How a nanobody grips a helix of antibiotic biosynthesis monooxygenase

A proline marks this site, its rigid, nonpolar ring exposed on a helix among charged side chains. It belongs to the target, antibiotic biosynthesis monooxygenase from Actinomycetota.

Target sequence: MSPTKSEIITIFRNRLAEGAVRDYSDLAPHIASLASNMPGLVDFKTFTAPDGERVTIVTFSNQDTHNAWRDHPEHVAARARGIEEFYSTYSIQVGTVTYSHHFTKETT

Starting nanobody: EVQLVESGGGLVQPGRSLTLSCAASGFTVSTWLMGWYRQAPGKQRELVAAILNDYTGYADSVKGRFTISRDNAKNSIYLQMNSLRPEDTALYYCAAFNEETDKLYWGQGTQVTVSS

Predicted structure:
């Protein structure tokens, strides 16, 4: 059984507006660096689908560490900028991780 | 109606200090994200400092020199800028973000010029 606190996972999907790719490329590394320094970060990764949709999946160790990231002024400011200037669409889902399994094939 | 009015910009010599003010109306500054952005000629607008509740954040280029603060009684935020450098020259904007409506508001900006 997992510990008494559950990890919190966030799924952030988005598409960039036409012409936003260059401007967004300056902001995204800063936000990734900010997240990497947050207490309780478990994982942070962004994927881009062939059709251009982007998905960022970020996992924090518990509700408190997730809330600290959610409410970090630089993170909120970056989201505000994205909504105004960079994203043509976005959605966000936040959930509690109720099950995890990890496998890495052993190399010989 | 949400309004943000900046003041306090001007021409100052390198190494000097300046305080920017942003008076807000139409909402309460204590409950929204408030921040200062700047835009130098030919550059993108960049976040300088932000405050939300009791948390503050700063761009790396200004850490240790600039301080954002909030005065709830005056419904205002401030930016104390110390040890000013020529690269701090920019148009400085106050911004407010309403997380419930996803709406970002901007002031008109106040010019800061750091030059000999």

Every structure and binding outcome here comes from prediction, and none from measurement. Numbering runs sequentially along each chain and follows no antibody scheme.

The proline is target P73, and its helix continues through V76, A77 and A80, flanked by D71, E74, R79, R81 and E84. The starting binder covers this surface with its three CDR loops and part of its framework. Each step makes one or more swaps in the binder and is compared with the reference, the best design so far.

1. G57H ranks worse than the start and is dropped. Binder G57, in CDR2, only grazes target P73 and E74, and the histidine variant cannot be placed reliably. There may be little room here for a ring, or the backbone may need glycine's flexibility.

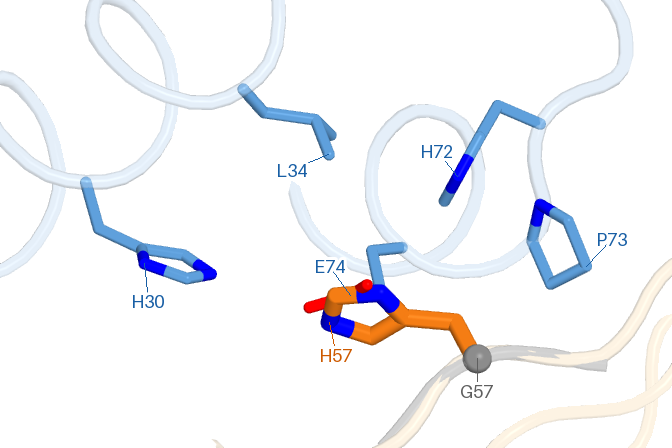
G57H overlaid on the reference pose near target P73 and E74, with the old side chain gray, the new one orange and target residues blue. Each close-up shows one of several predicted models, with close polar atoms joined by dashes; some don't hold up in repeat predictions, and the text doesn't count them.

2. E99R is predicted to bind more tightly and becomes the reference. In CDR3, glutamate rests against target V76 and forms a salt bridge with R79. Arginine keeps the V76 contact but pairs with target D71, a partner that its long, positively charged side chain seems well placed to reach.

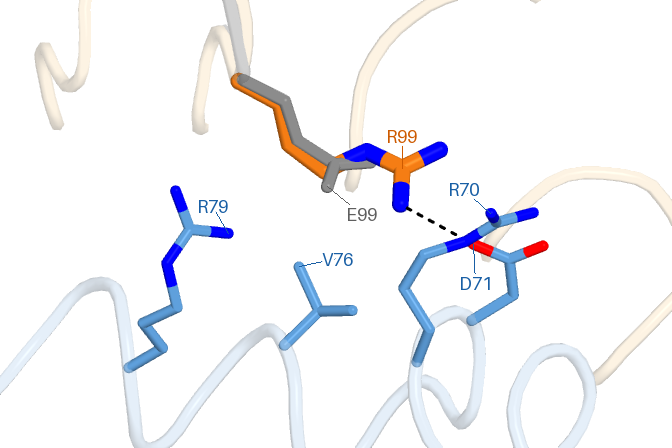
E99R beside target D71, V76 and R79.

3. R99A ranks far worse, so arginine stays. A methyl group cannot form the salt bridge to target D71 and offers much less surface to V76. Losing both could explain why no dependable binding arrangement emerges.

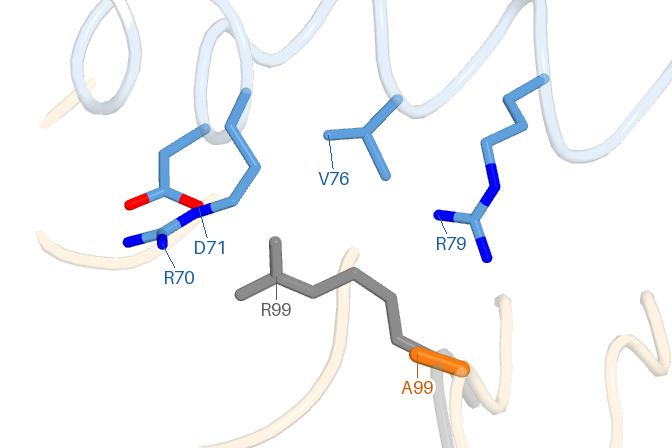
R99A overlaid on the reference pose, with target D71 and V76.

4. L33V underperforms badly in silico and is discarded. This CDR1 leucine lies across target P73, V76 and A77, whereas the valine variant has no well-defined pose. Valine is also hydrophobic, but it is shorter and branches nearer the backbone, so reach and shape probably matter.

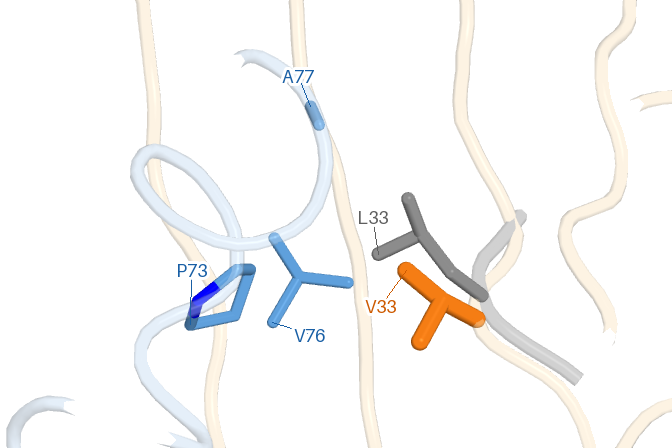
L33V with target P73, V76 and A77.

5. With L52Q, predicted binding is much weaker, and leucine is retained. Binder L52, in CDR2, sits against target D71, P73 and V76, and the variant's placement is uncertain. A polar amide is plausibly a poor cover for the proline and valine.

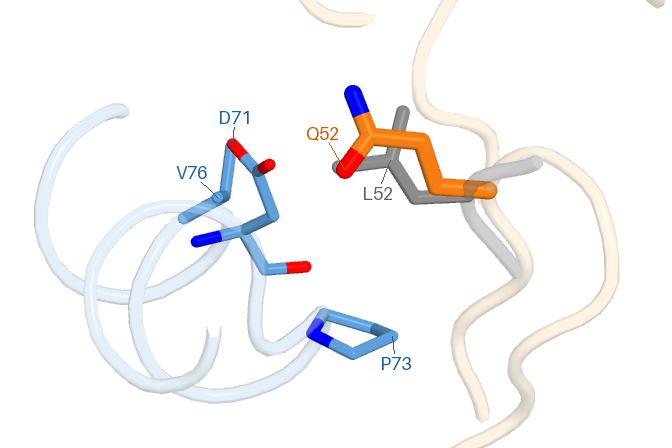
L52Q on the reference pose, near target D71, P73 and V76.

6. L33V/L52Y/T56W ranks far worse, leaving the reference unchanged. Both leucines contact target P73 and V76, while binder T56 only brushes P73. The variant yields no trustworthy pose. Since L33V is already very costly alone, this step says little about either aromatic swap.

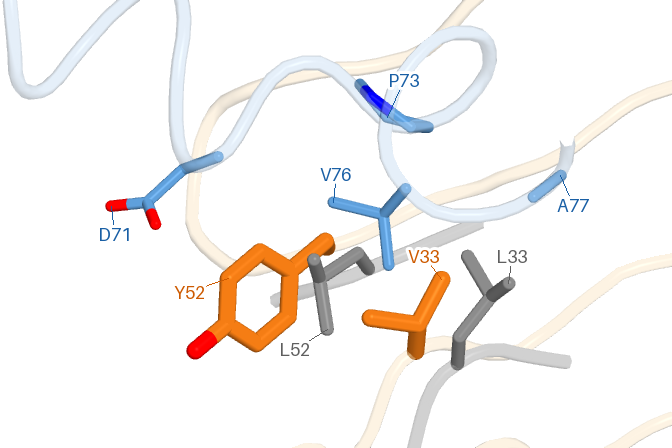
L52Y and L33V with target D71, P73, V76 and A77.

7. S30D ranks about level with the reference and is not adopted. Neither serine nor aspartate makes a lasting target contact from this CDR1 position, which probably explains why the added charge matters so little.

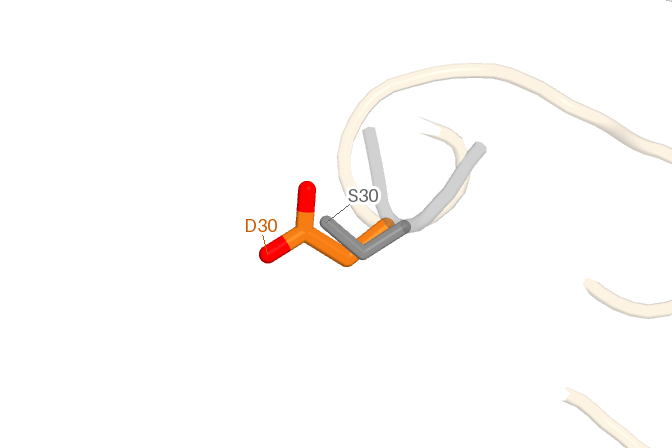
S30D, with no target residue near enough to draw.

8. Y55N outperforms the reference in silico and is carried forward. Both the old and the new CDR2 side chain lean on target P73, so the contacts do not explain the gain. They do show that touching the proline from here needs no aromatic ring.

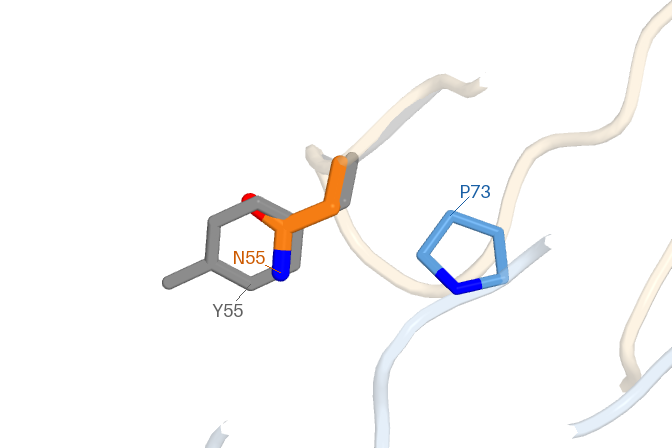
Y55N next to target P73.

9. I51Y/T56S/D102E is predicted to bind more tightly, and all three swaps enter the reference. Binder positions 51 and 56 remain at the fringe of target P73. In CDR3, glutamate preserves aspartate's contact with target I83 and hydrogen bond to Y90, and adds a salt bridge to R79. Elsewhere, binder Q44 picks up a hydrogen bond to target D26, and binder F97 loses touch with target I83. Glutamate's extra reach is an attractive explanation, but D102E is never tested alone.

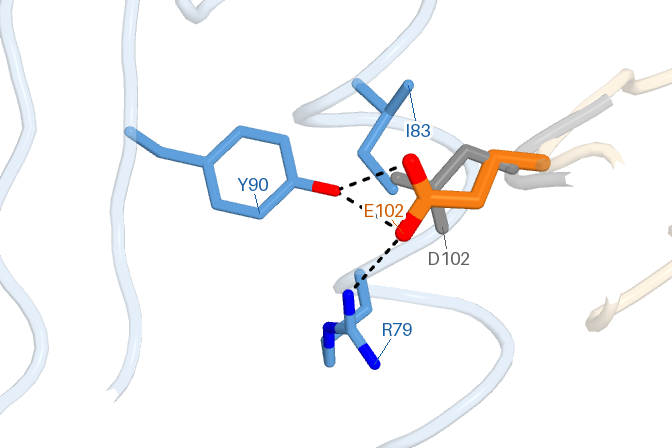
D102E among target R79, I83 and Y90.

10. R99Q ranks far worse and is rejected. Glutamine still touches target V76 and removes the close approach of like charges with target R70, but it gives up the salt bridge to D71. Together with the glutamate and alanine variants, this suggests that pairing with D71 outweighs any repulsion.

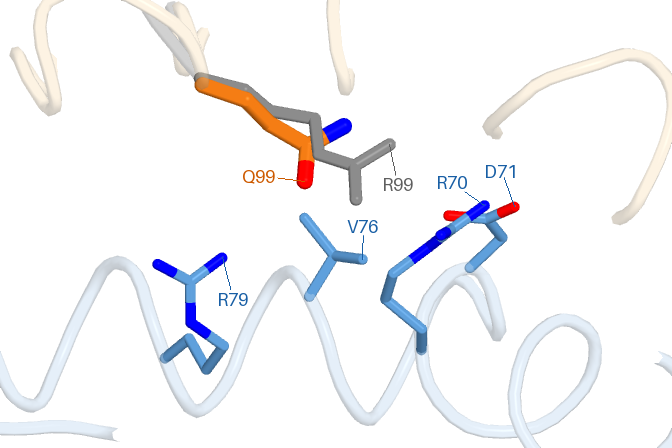
R99Q with target R70, D71 and V76.

11. For F97M, the prediction is much weaker binding, so phenylalanine remains. Its CDR3 ring spans target V76 and A80, while methionine reaches only A80. Binder framework residues Y37 and W106 also lose their packing against target R81. A broad, rigid ring may seat this part of the interface better than a flexible chain.

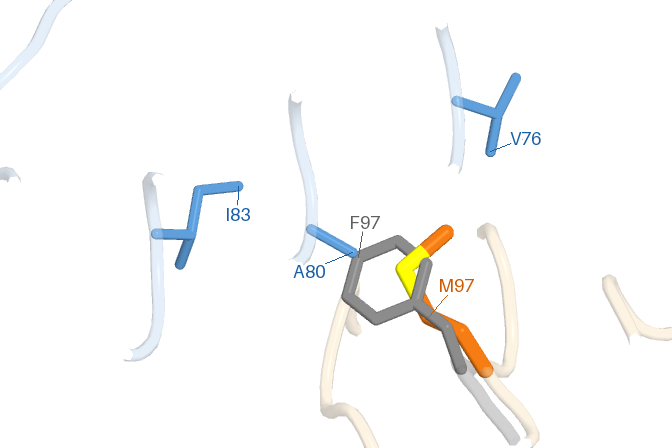
F97M near target V76, A80 and I83.

12. A50R underperforms heavily in silico and is set aside. The small CDR2 alanine fits against target P73. With arginine, the binder adopts a different pose in which position 50 meets target P29, probably because the long, charged chain cannot fit beside P73.

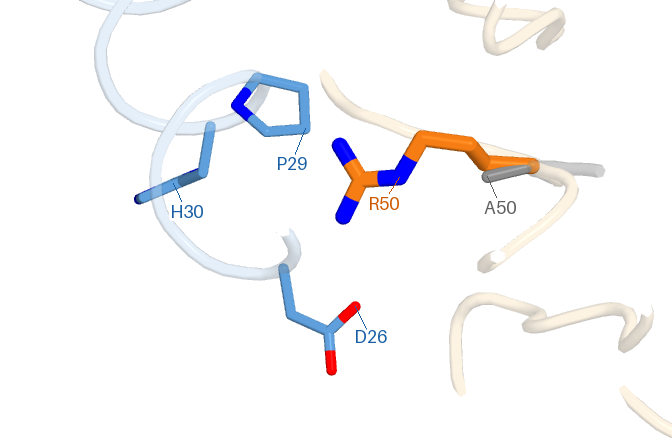
A50R with target D26, P29 and H30, the old binder overlaid on the variant's pose.

13. L52K is predicted to bind far more weakly and is not kept. Lysine might seem a good partner for target D71, but the leucine it replaces also covers P73 and V76, and no reliable complex results. As with glutamine, the likely lesson is that this position needs nonpolar packing.

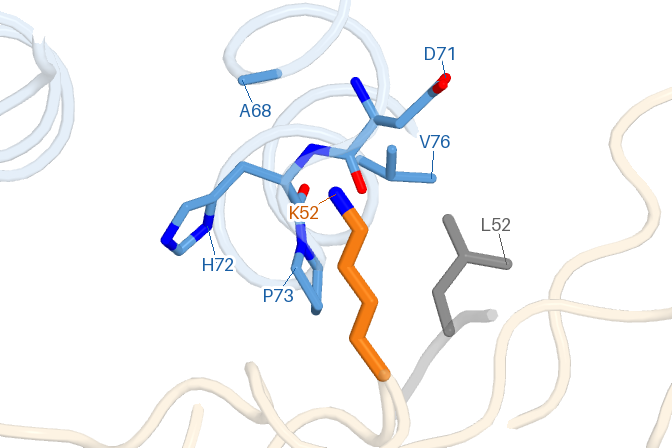
L52K on the reference pose, beside target D71, P73 and V76.

14. L33V/E102N/L104Y ranks far worse, and the reference stands. The swaps shorten binder L33, remove the charge that pairs with target R79, and enlarge a CDR3 leucine lying against target A80, R81 and E84. The resulting pose is too uncertain to read, and the presence of L33V prevents a verdict on the other two.

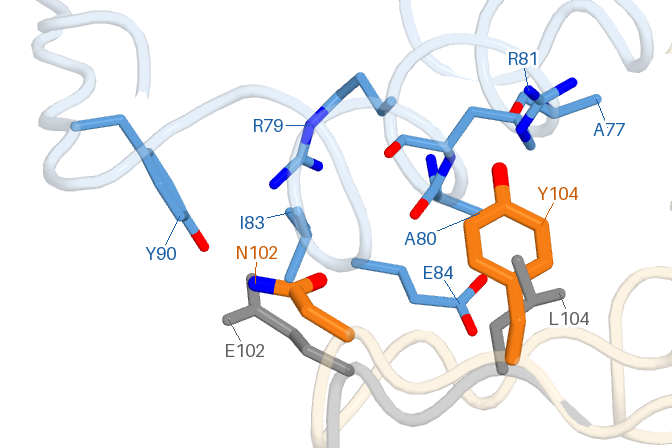
L104Y and E102N on the reference pose, with target R79, A80, R81, E84 and Y90.

15. A50W/G57M/Y58K underperforms by a wide margin in silico and is dropped. Tryptophan keeps alanine's contact with target P73 and adds a hydrogen bond to the D71 backbone. Methionine meets target H72 and P73, while lysine loses tyrosine's faint contact with E74. The binder shifts, however, and its L33 leaves target P73, V76 and A77 for D71. The new contacts apparently cannot repay that displacement, though no single swap can be blamed.

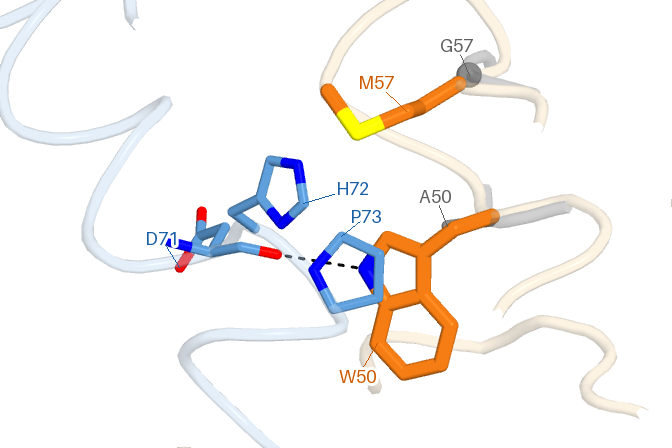
A50W and G57M with target D71, H72 and P73, the old binder overlaid on the variant's pose.

16. Y51Q/F97L/R99K is predicted to bind much more weakly and goes no further. Binder position 51 stays peripheral, leucine still touches target A80, and lysine keeps the salt bridge to D71. Yet binder positions 97, 99 and 52 all lose contact with target V76. The swaps are not separated, but uncovering that valine is a plausible cause.

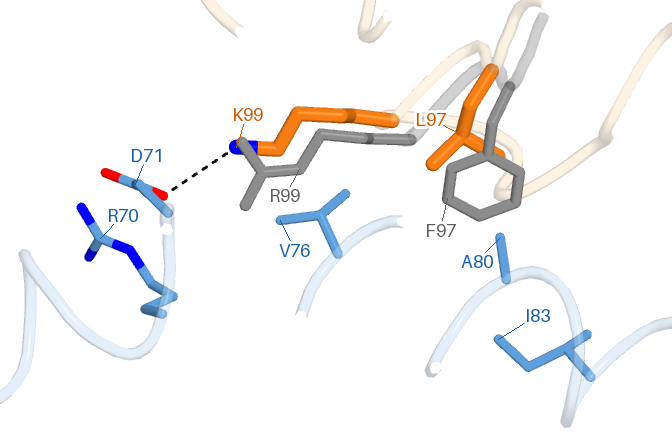
R99K and F97L with target D71, V76 and A80.

17. A59Y ranks far worse, so alanine is kept. This CDR2 residue scarcely reaches target E74, and the tyrosine variant has no convincing pose. So slight a contact does not explain the loss, although crowding by the ring is possible.

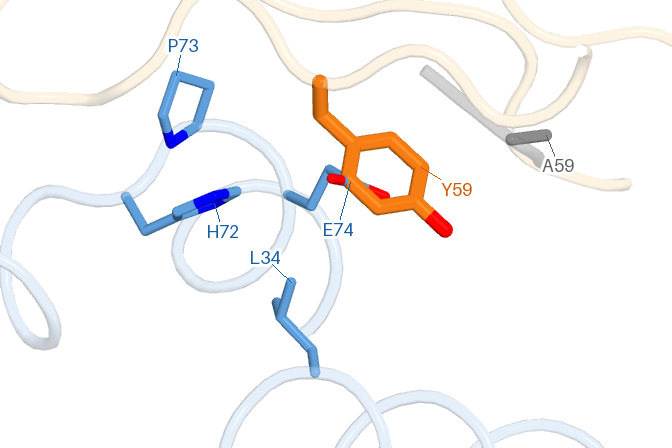
A59Y on the reference pose, near target L34, P73 and E74.

18. Y51R leaves predicted binding essentially unchanged, and tyrosine stays. Either side chain only skims target P73, consistent with a position that contributes little directly to the interface.

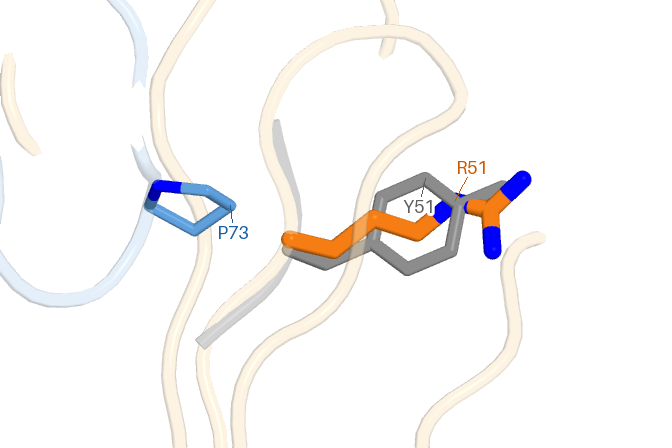
Y51R near target P73.

19. Y51I/N55D/S56T ranks far worse and is not adopted. The binder takes another pose, with position 55 leaving target P73 to lie against P39, G40 and T65 and hydrogen-bond to S61 and N62. Binder positions 51 and 56 now graze the area around target P39. Because I51 and T56 occur in earlier references, suspicion falls on the new negative charge, perhaps repelled by target D71 and E74, but N55D is not isolated.

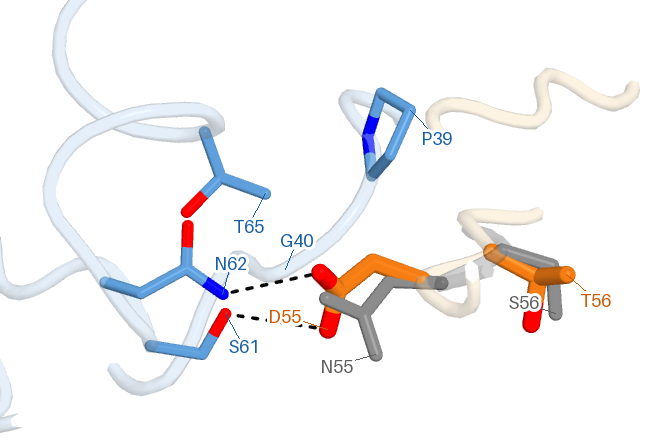
N55D and S56T with target P39, G40, S61, N62 and T65, the old binder overlaid on the variant's pose.

The best design overall is the reference from step 9. It carries I51Y/Y55N/T56S/E99R/D102E, ranks far better than the start, and has a confidently predicted interface.

Final nanobody: EVQLVESGGGLVQPGRSLTLSCAASGFTVSTWLMGWYRQAPGKQRELVAAYLNDNSGYADSVKGRFTISRDNAKNSIYLQMNSLRPEDTALYYCAAFNRETEKLYWGQGTQVTVSS

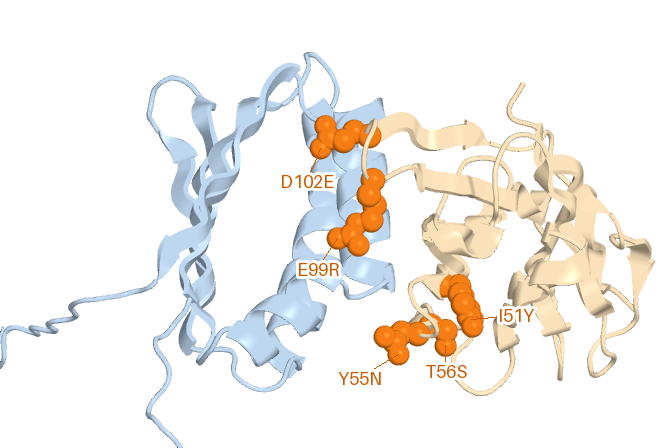
The whole final complex, with the target pale blue, the binder pale orange and side chains that differ from the start as orange spheres.

The predictions favor a binder that closely covers the nonpolar strip formed by target P73, V76, A77 and A80. That means leucines at binder positions 33 and 52, phenylalanine at 97 and a small residue at 50, with asparagine preferred to tyrosine at 55. Along the edges, they favor long side chains of complementary charge: binder R99 for target D71 and, less certainly, binder E102 for target R79. Binder Y37, Q44, R45, L47, L104 and W106 complete the modelled interface, though none is varied alone.

The swaps to avoid, by these predictions, are those that shorten L33, make position 52 polar, remove the ring at 97 or take the positive charge from 99. Bulky side chains at 50, 57 and 59 are also disfavored, even where the original residue makes almost no contact.